# Designing a minibinder against TrbM

A surface that mixes nonpolar side chains with acids, bases and open loops asks a binder to cover greasy patches without stranding polar groups away from water. That was the problem posed by this site on TrbM, a conjugal transfer protein from Enterobacterales. Nothing here was measured: every structure and every effect on binding is a prediction.

Target sequence: MNNKFLTALLMSILAFSSTYAVADDSDPSVINQSVDANDPCTVFLCMAGKVRGETPSECSGPNKTFFKIVKKKKGKFKPSQTFDARKAFLGNCPSADPKEVSKILSKFGKVR

Starting binder, 63 residues: QNLSINEVLQEGAILLKEAKKDPEGAEKQMEEMKDLFSQQENKSKIVKFFEKIFLDLFEEVMQ

Predicted complex (target, then binder):
Amino acid sequence: MNNKFLTALLMSILAFSSTYAVADDSDPSVINQSVDANDPCTVFLCMAGKVRGETPSECSGPNKTFFKIVKKKKGKFKPSQTFDARKAFLGNCPSADPKEVSKILSKFGKVR
Amino acid sequence: QNLSINEVLQEGAILLKEAKKDPEGAEKQMEEMKDLFSQQENKSKIVKFFEKIFLDLFEEVMQ
Repeated sequence: MNNKFLTALLMSILAFSSTYAVADDSDPSVINQSVDANDPCTVFLCMAGKVRGETPSECSGPNKTFFKIVKKKKGKFKPSQTFDARKAFLGNCPSADPKEVSKILSKFGKVR
Repeated sequence: QNLSINEVLQEGAILLKEAKKDPEGAEKQMEEMKDLFSQQENKSKIVKFFEKIFLDLFEEVMQ
């Protein structure tokens, strides 16, 4: 089978591979490791860990971003609307596999 | 130009979607991704955690 998306990733990685060739330096095997606690993909990965019982302190911000998503009507917590809002937020991450998102939401989608 | 950690993981998610169609190719590409991560200097704890979660997801797909 053709893995065309991984081919694109590999081409990008190879373009950033460590090369000590000369003037046309396309050698960044270096990934930008900065992390945004409000980014849906960051939240997704931290919550995937939480489903697995792993909650490193560095995920406290991203986890908080997820649980801050709450829907209320007339001051009453709305679990189904909260679930849908959290689903939509995680859906903003293209890499968030729907099967894994469902696992996260089954555990945490309707809780405060 | 540097890829963000999330962009690298997004490409890995595409790998996961295609893995059952070509398991041998997916294993090879997963090893190449592992090599990329092993080359990163000064990995923070959260980056190491994301690597672990991604590898766990890959293993679940390959079951």

The binder had three helices, with the first and third facing the site. A script chose the edits, and each mutant was compared with the parent, meaning the best design up to that point. Edited positions always belong to the binder.

## K to Q at position 20, E to D at position 60

K20, in helix 1, had no steady target contact. E60, in helix 3, formed salt bridges with target R52 and K103, near the like-charged target E100.

When modelled, this mutant bound far more strongly than the starting design and became the parent. Q20 hydrogen-bonded to the backbone of target S95, while D60 kept both salt bridges. The pose shifted, and binder N6 gained hydrogen bonds to the backbone of target S34 and D36. Better anchoring of helix 1 may explain the gain, though neither edit was tested alone.

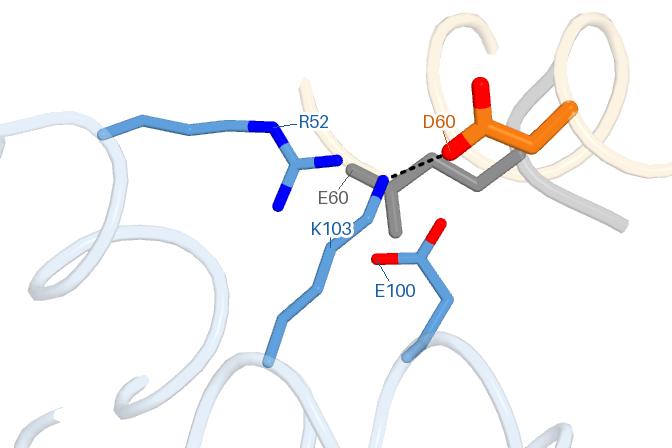
E to D at position 60 near target R52, E100 and K103, with the old binder laid onto the new pose; the old side chain is gray, the new one orange and target residues blue. In every panel, a dashed line is a polar contact in that particular model; the description keeps to bonds found in a majority of the models.

## A to M at position 13, K to R at position 52

A13, in helix 1, only grazed target S95. K52, in helix 3, lay against target E54 in a salt bridge.

There was reason to expect stronger binding, and both edits were carried forward. In a shifted pose, M13 packed against target C41, F44, L45 and S95, and its backbone hydrogen-bonded to S95. Binder R52 kept the salt bridge. Methionine probably filled nonpolar space that alanine could not reach, although the arginine may have contributed.

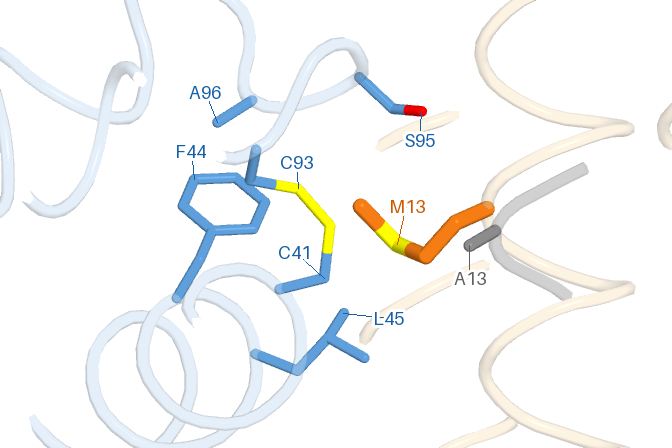
A to M at position 13, with target C41, F44, L45 and S95.

## L to F at position 9, D to A at position 60

L9, in helix 1, rested on target L45. D60 paired with target K103, close to target E100.

The predicted interaction lost a great deal of strength, and the parent stayed. F9 touched target C41, T42 and L45, while A60 had no salt bridge. The pose moved, and binder N6 lost its hold on target S34 and V35. The ring may have been too bulky for its seat; the missing acid cannot be assumed responsible.

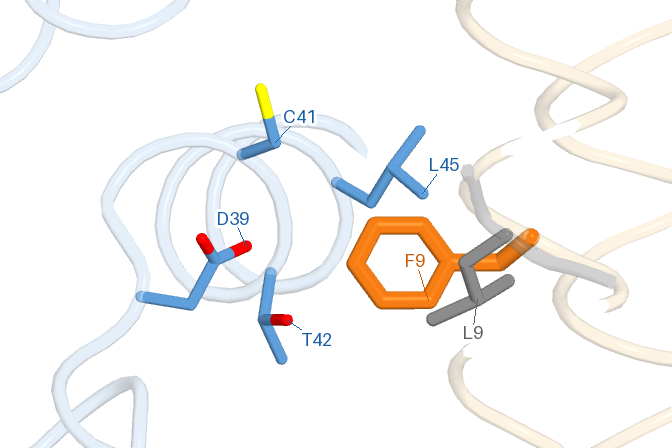
L to F at position 9 near target C41, T42 and L45, with the old binder laid onto the new pose.

## L to Y at position 16, Q to G at position 39

L16, in helix 1, brushed target S95. Q39, in helix 2, had no lasting target contact.

The modelled interface bound about the same, so neither edit was kept. Y16 spread over target F44, S95 and D97, and G39 stayed out of contact. Either the wider contact added little, or glycine, which tends to destabilize helices, cancelled a benefit.

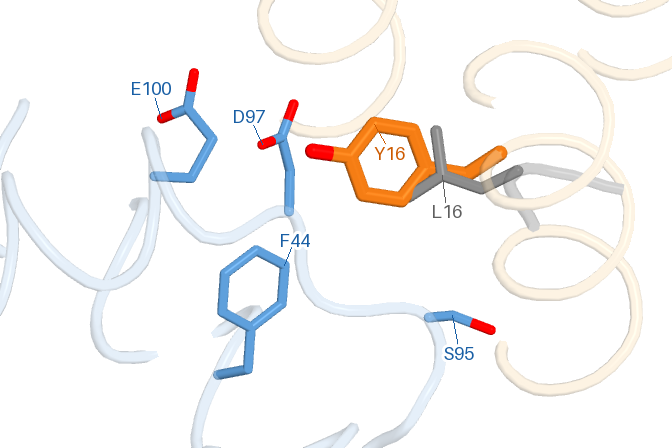
L to Y at position 16, with target F44, S95 and D97.

## Q to F at position 20, K to L at position 43

Q20 lay against target S95 and hydrogen-bonded to its backbone. K43, in the loop before helix 3, had no regular partner on the target.

The predicted change in binding was a large decrease, and the mutant was dropped. No reliable pose emerged, so its contacts were unknown. Phenylalanine cannot make glutamine's side-chain hydrogen bond, which offered one possible cause.

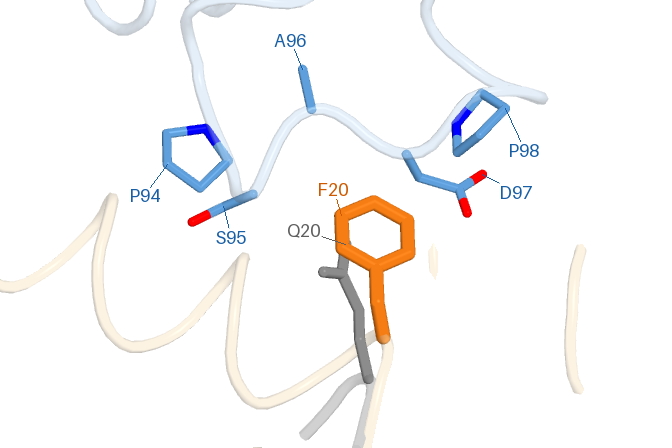
Q to F at position 20 near target P94, S95 and D97, with the mutant laid onto the parent's pose.

## K to E at position 17, F to I at position 49

K17, in helix 1, touched target S95 and hydrogen-bonded to the backbone of target P94. F49, in helix 3, covered target G49, E54, P56 and C59.

In the model, the mutant bound far less strongly than the parent and was set aside. E17 still touched both residues but lacked the hydrogen bond, as expected of a carboxylate facing a backbone carbonyl. I49 reached only target E54 and P56. Either the lost bond or the reduced coverage could have mattered.

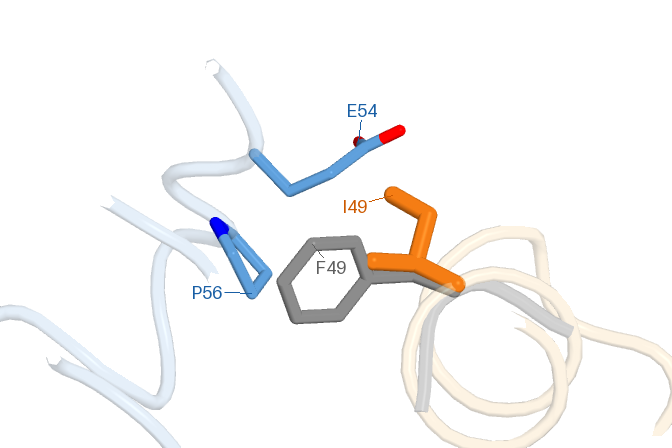
F to I at position 49 near target E54 and P56, with the old binder laid onto the new pose.

## I to M at position 5, L to H at position 57

I5, early in helix 1, packed against target Q33 and V35. L57, in helix 3, lay on target F44 and E100.

Much weaker binding was expected, and the parent was retained. The pose shifted, and M5 left target V35 for I31, keeping Q33 and making a backbone hydrogen bond with N32. H57 merely skimmed target D97. Giving up nonpolar contact with target V35 and F44 was a plausible cost.

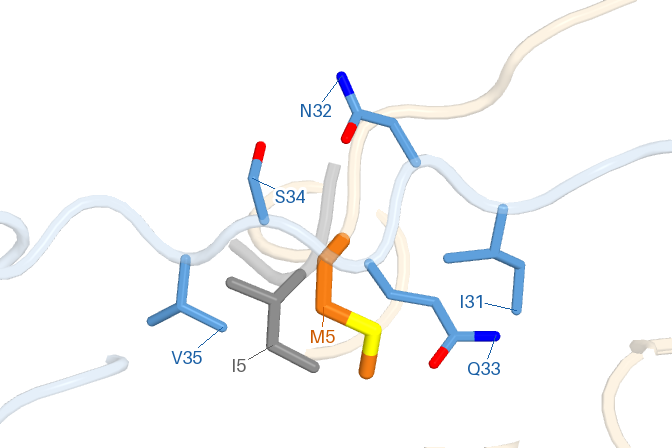
I to M at position 5 near target I31, N32, Q33 and V35, with the old binder laid onto the new pose.

## L to M at position 9, I to L at position 53

L9 sat on target L45, and I53, in helix 3, on target A48 and G49.

The computed interaction fell far below the parent's, and both edits were discarded. M9 touched target V35, T42 and L45, while L53 touched target L45, A48 and R52. Meanwhile, binder F50 lost target V35 and C46. Both edits preserved nonpolar character, which suggested that side-chain shape mattered around target L45.

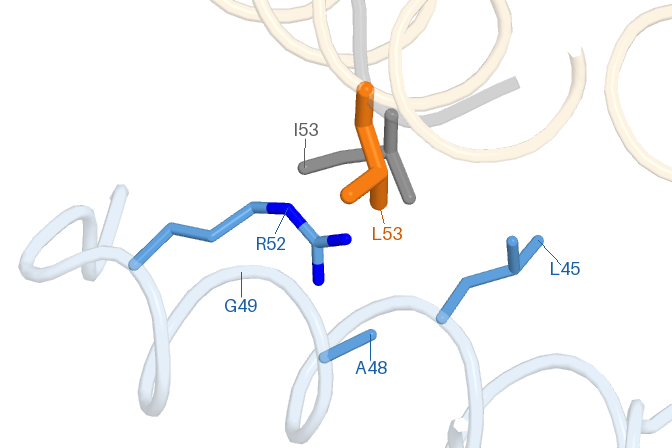
I to L at position 53, with target L45, A48, G49 and R52.

## L to K at position 9, F to G at position 49

L9 contacted target L45, and F49 spanned target G49, E54, P56 and C59.

The predicted interface bound far worse, leaving the parent in place. K9 stayed on target L45 and hydrogen-bonded to target T42. Binder G49 offered only a backbone hydrogen bond to target E58. These polar contacts apparently could not make up for removing the ring, putting a charge beside a nonpolar patch, or both.

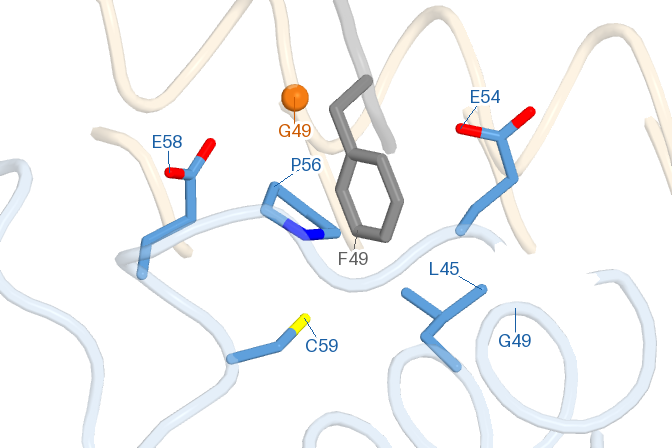
F to G at position 49, with target G49, E54, P56, E58 and C59.

## V to L at position 8, L to Y at position 16

V8, in helix 1, made no steady contact with the target, and L16 only glanced off target S95.

Predicted binding increased, and this mutant became the parent. Y16 again covered target F44, S95 and D97, where a ring with a hydroxyl could suit the mixed surface. L8 made no steady contact either. Since tyrosine had brought no gain alongside G39, the accompanying edit seemed to matter: leucine may have steadied helix 1, or glycine may have masked a benefit. The contacts did not settle this.

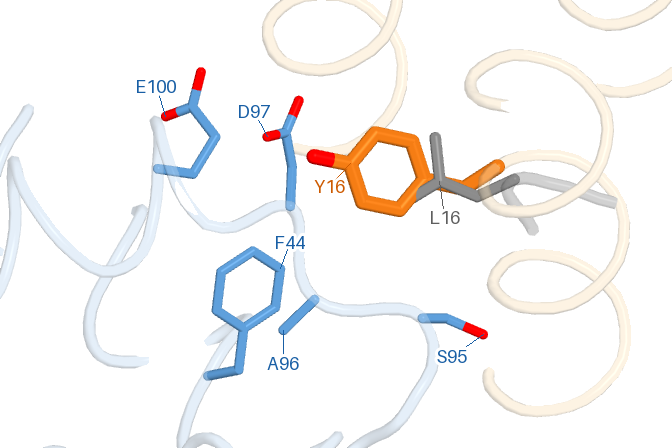
L to Y at position 16, with target F44, S95, D97 and E100.

## Q to H at position 20, I to F at position 46

Q20 hydrogen-bonded to the backbone of target S95 and touched target D97. I46, in helix 3, lay against target Q33, P56 and E58.

As modelled, the mutant bound much less strongly and was not kept. H20 bonded to target D97 instead of S95. F46 traded target Q33 for C59, and binder F50 lost target V35 and C46. The lost backbone bond or crowding by the larger F46 could have been responsible.

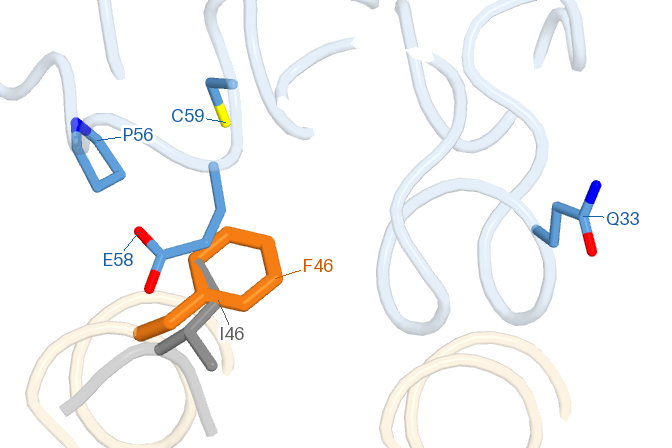
I to F at position 46, with target Q33, P56, E58 and C59.

## D to N at position 56, D to G at position 60

Both helix 3 aspartates formed salt bridges with target R52. D60 also paired with target K103, made a backbone hydrogen bond to target K99 and lay against target E100.

Binding was expected to be neither stronger nor weaker, and the parent stayed. N56 still touched target R52, and G60 only grazed target K99. The salt bridges seemed to be worth little overall, perhaps because water competed for them and removing D60 relieved repulsion from target E100. This pointed toward F9 as the likelier problem in the mutant that also carried A60.

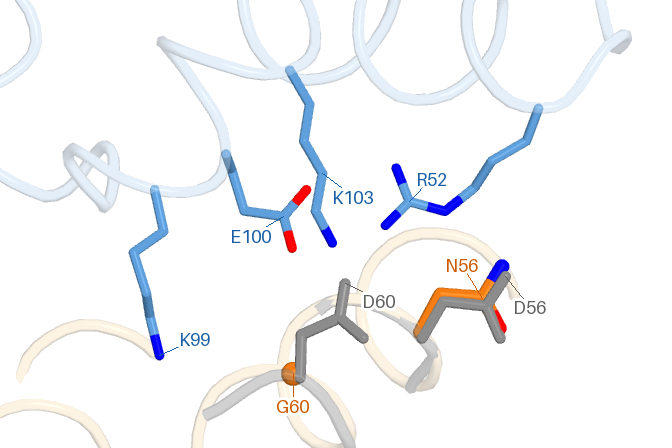
D to G at position 60 and D to N at position 56, with target R52, K99, E100 and K103.

## N to K at position 6, F to W at position 54

N6, in helix 1, touched target V35 and hydrogen-bonded to the backbone of target S34 and D36. F54, in helix 3, rested on target L45.

The modelled interaction lost strength, and the mutant was passed over. K6 found no steady partner, while W54 remained on target L45. Asparagine's short amide, both a donor and an acceptor, probably suited the loop backbone better, though the bulkier tryptophan may also have disturbed packing.

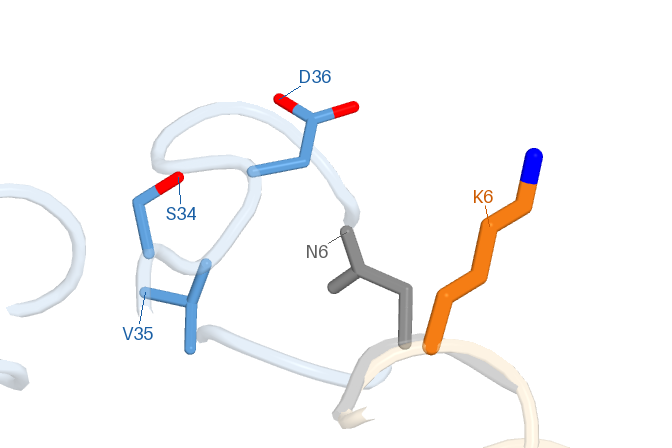
N to K at position 6, with target S34, V35 and D36.

## Y to L at position 16, L to R at position 57

Y16 covered target F44, S95 and D97, and L57 touched target F44 and E100.

The computed interface bound no differently to speak of, so the parent was retained. L16 reached only target S95. Unlike histidine, R57 preserved leucine's contacts, and it added salt bridges to target D97 and E100, although near the like-charged target R52. A gain there may have offset a loss at position 16, or both edits may have mattered little.

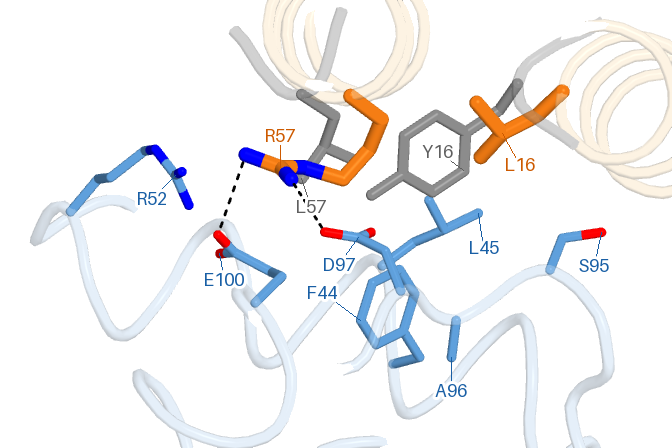
L to R at position 57 and Y to L at position 16, with target F44, R52, S95, D97 and E100.

## M to K at position 13, S to L at position 44

M13 packed against target C41, F44, L45 and S95, with a backbone hydrogen bond to S95. S44, in the loop before helix 3, hydrogen-bonded to target Q33.

The prediction was a steep decrease in binding, and neither edit survived. K13 touched only target C41, and L44 met target Q33 without the hydrogen bond. Binder L9 also lost target L45. Lysine is about as long as methionine, but its charge probably suited this nonpolar patch poorly.

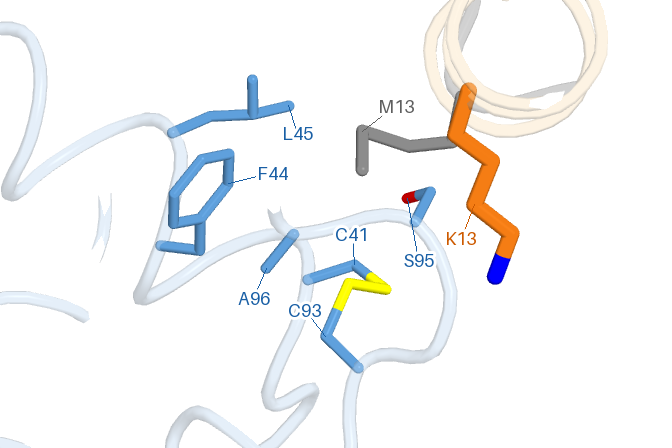
M to K at position 13, with target C41, F44, L45 and S95.

## L to F at position 9, M to K at position 13

L9 and M13, a helical turn apart, both touched target L45, with M13 also reaching target C41, F44 and S95.

This mutant was predicted to bind far less strongly, and the parent stood. It could not be placed on the target with confidence. Each edit had already appeared in a much poorer mutant, consistent with bulk and charge disrupting the same patch.

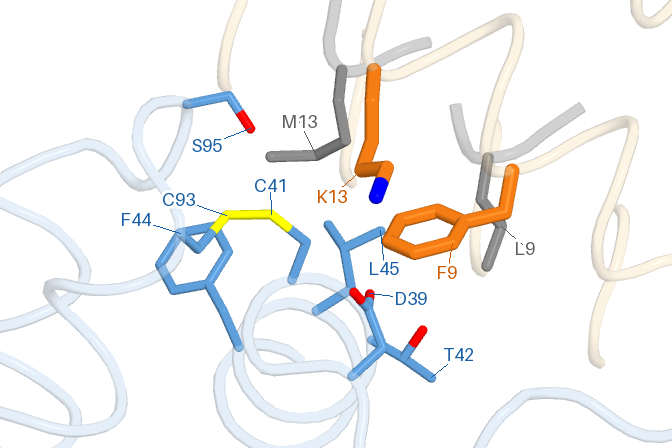
M to K at position 13 and L to F at position 9, with target C41, T42, F44 and L45.

## S to I at position 4, Y to E at position 16

S4, just before helix 1, lightly touched target N32. Y16 lay across target F44, S95 and D97.

There was reason to expect weaker binding, and the edits were not kept. I4 made the same faint contact as serine. E16 lost the ring's packing and brought a negative charge near target D97, the likelier source of the decline.

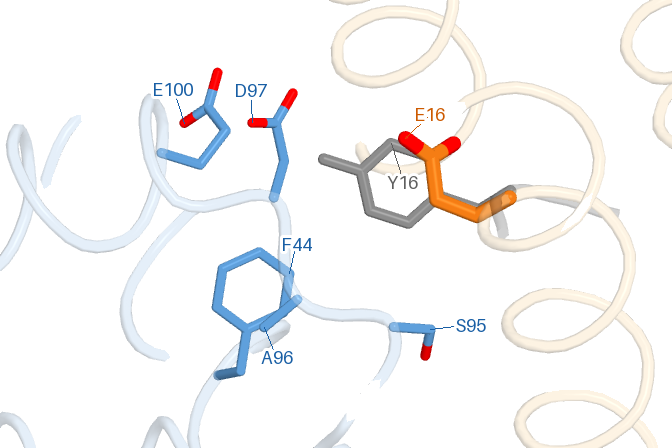
Y to E at position 16, with target F44, S95 and D97.

## The resulting design

The best design came from the mutant that combined V to L at position 8 with L to Y at position 16. It also carried binder M13, Q20, R52 and D60 from earlier parents. It was predicted to bind far better than the start, with a confidently modelled interface.

Final sequence: QNLSINELLQEGMILYKEAQKDPEGAEKQMEEMKDLFSQQENKSKIVKFFERIFLDLFEDVMQ

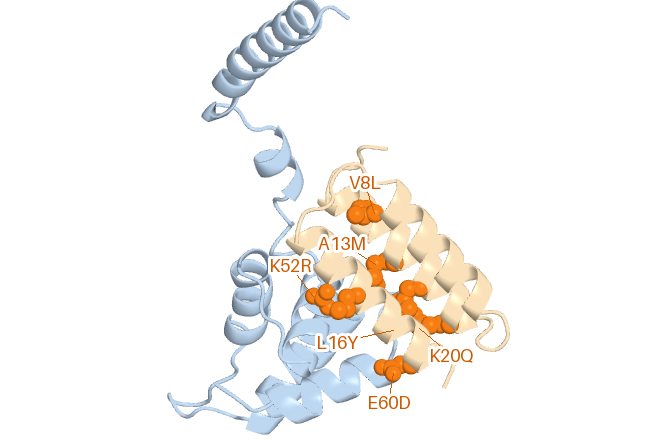
The final complex, with the target pale blue, the binder pale orange and side chains that differ from the start as orange spheres.

## What TrbM wants from a binder

The predictions favored well-fitted nonpolar side chains over target C41, F44 and L45: leucine at binder position 9 and methionine at 13, supported by F50 and F54 from helix 3. They also favored an aromatic ring at binder position 49, over target G49, P56 and C59, and keeping isoleucine at 5, 46 and 53. Because edits came in pairs, these individual preferences remained inferences.

At the edges, the models favored amides that could bond to target backbone, with binder N6 at target S34 and D36, and binder Q20 at target S95. Tyrosine suited binder position 16 but was not indispensable. Position 57 accommodated leucine or arginine, both of which reached target F44, while the acids at binder positions 56 and 60 appeared optional.

The predictions argued against lysine at binder positions 6, 9 and 13, an acid at 16 or 17, rings at 9, 20 or 46, and smaller side chains at 49. New contacts at an edited position were a poor guide on their own, since predicted binding often fell when neighboring residues lost theirs.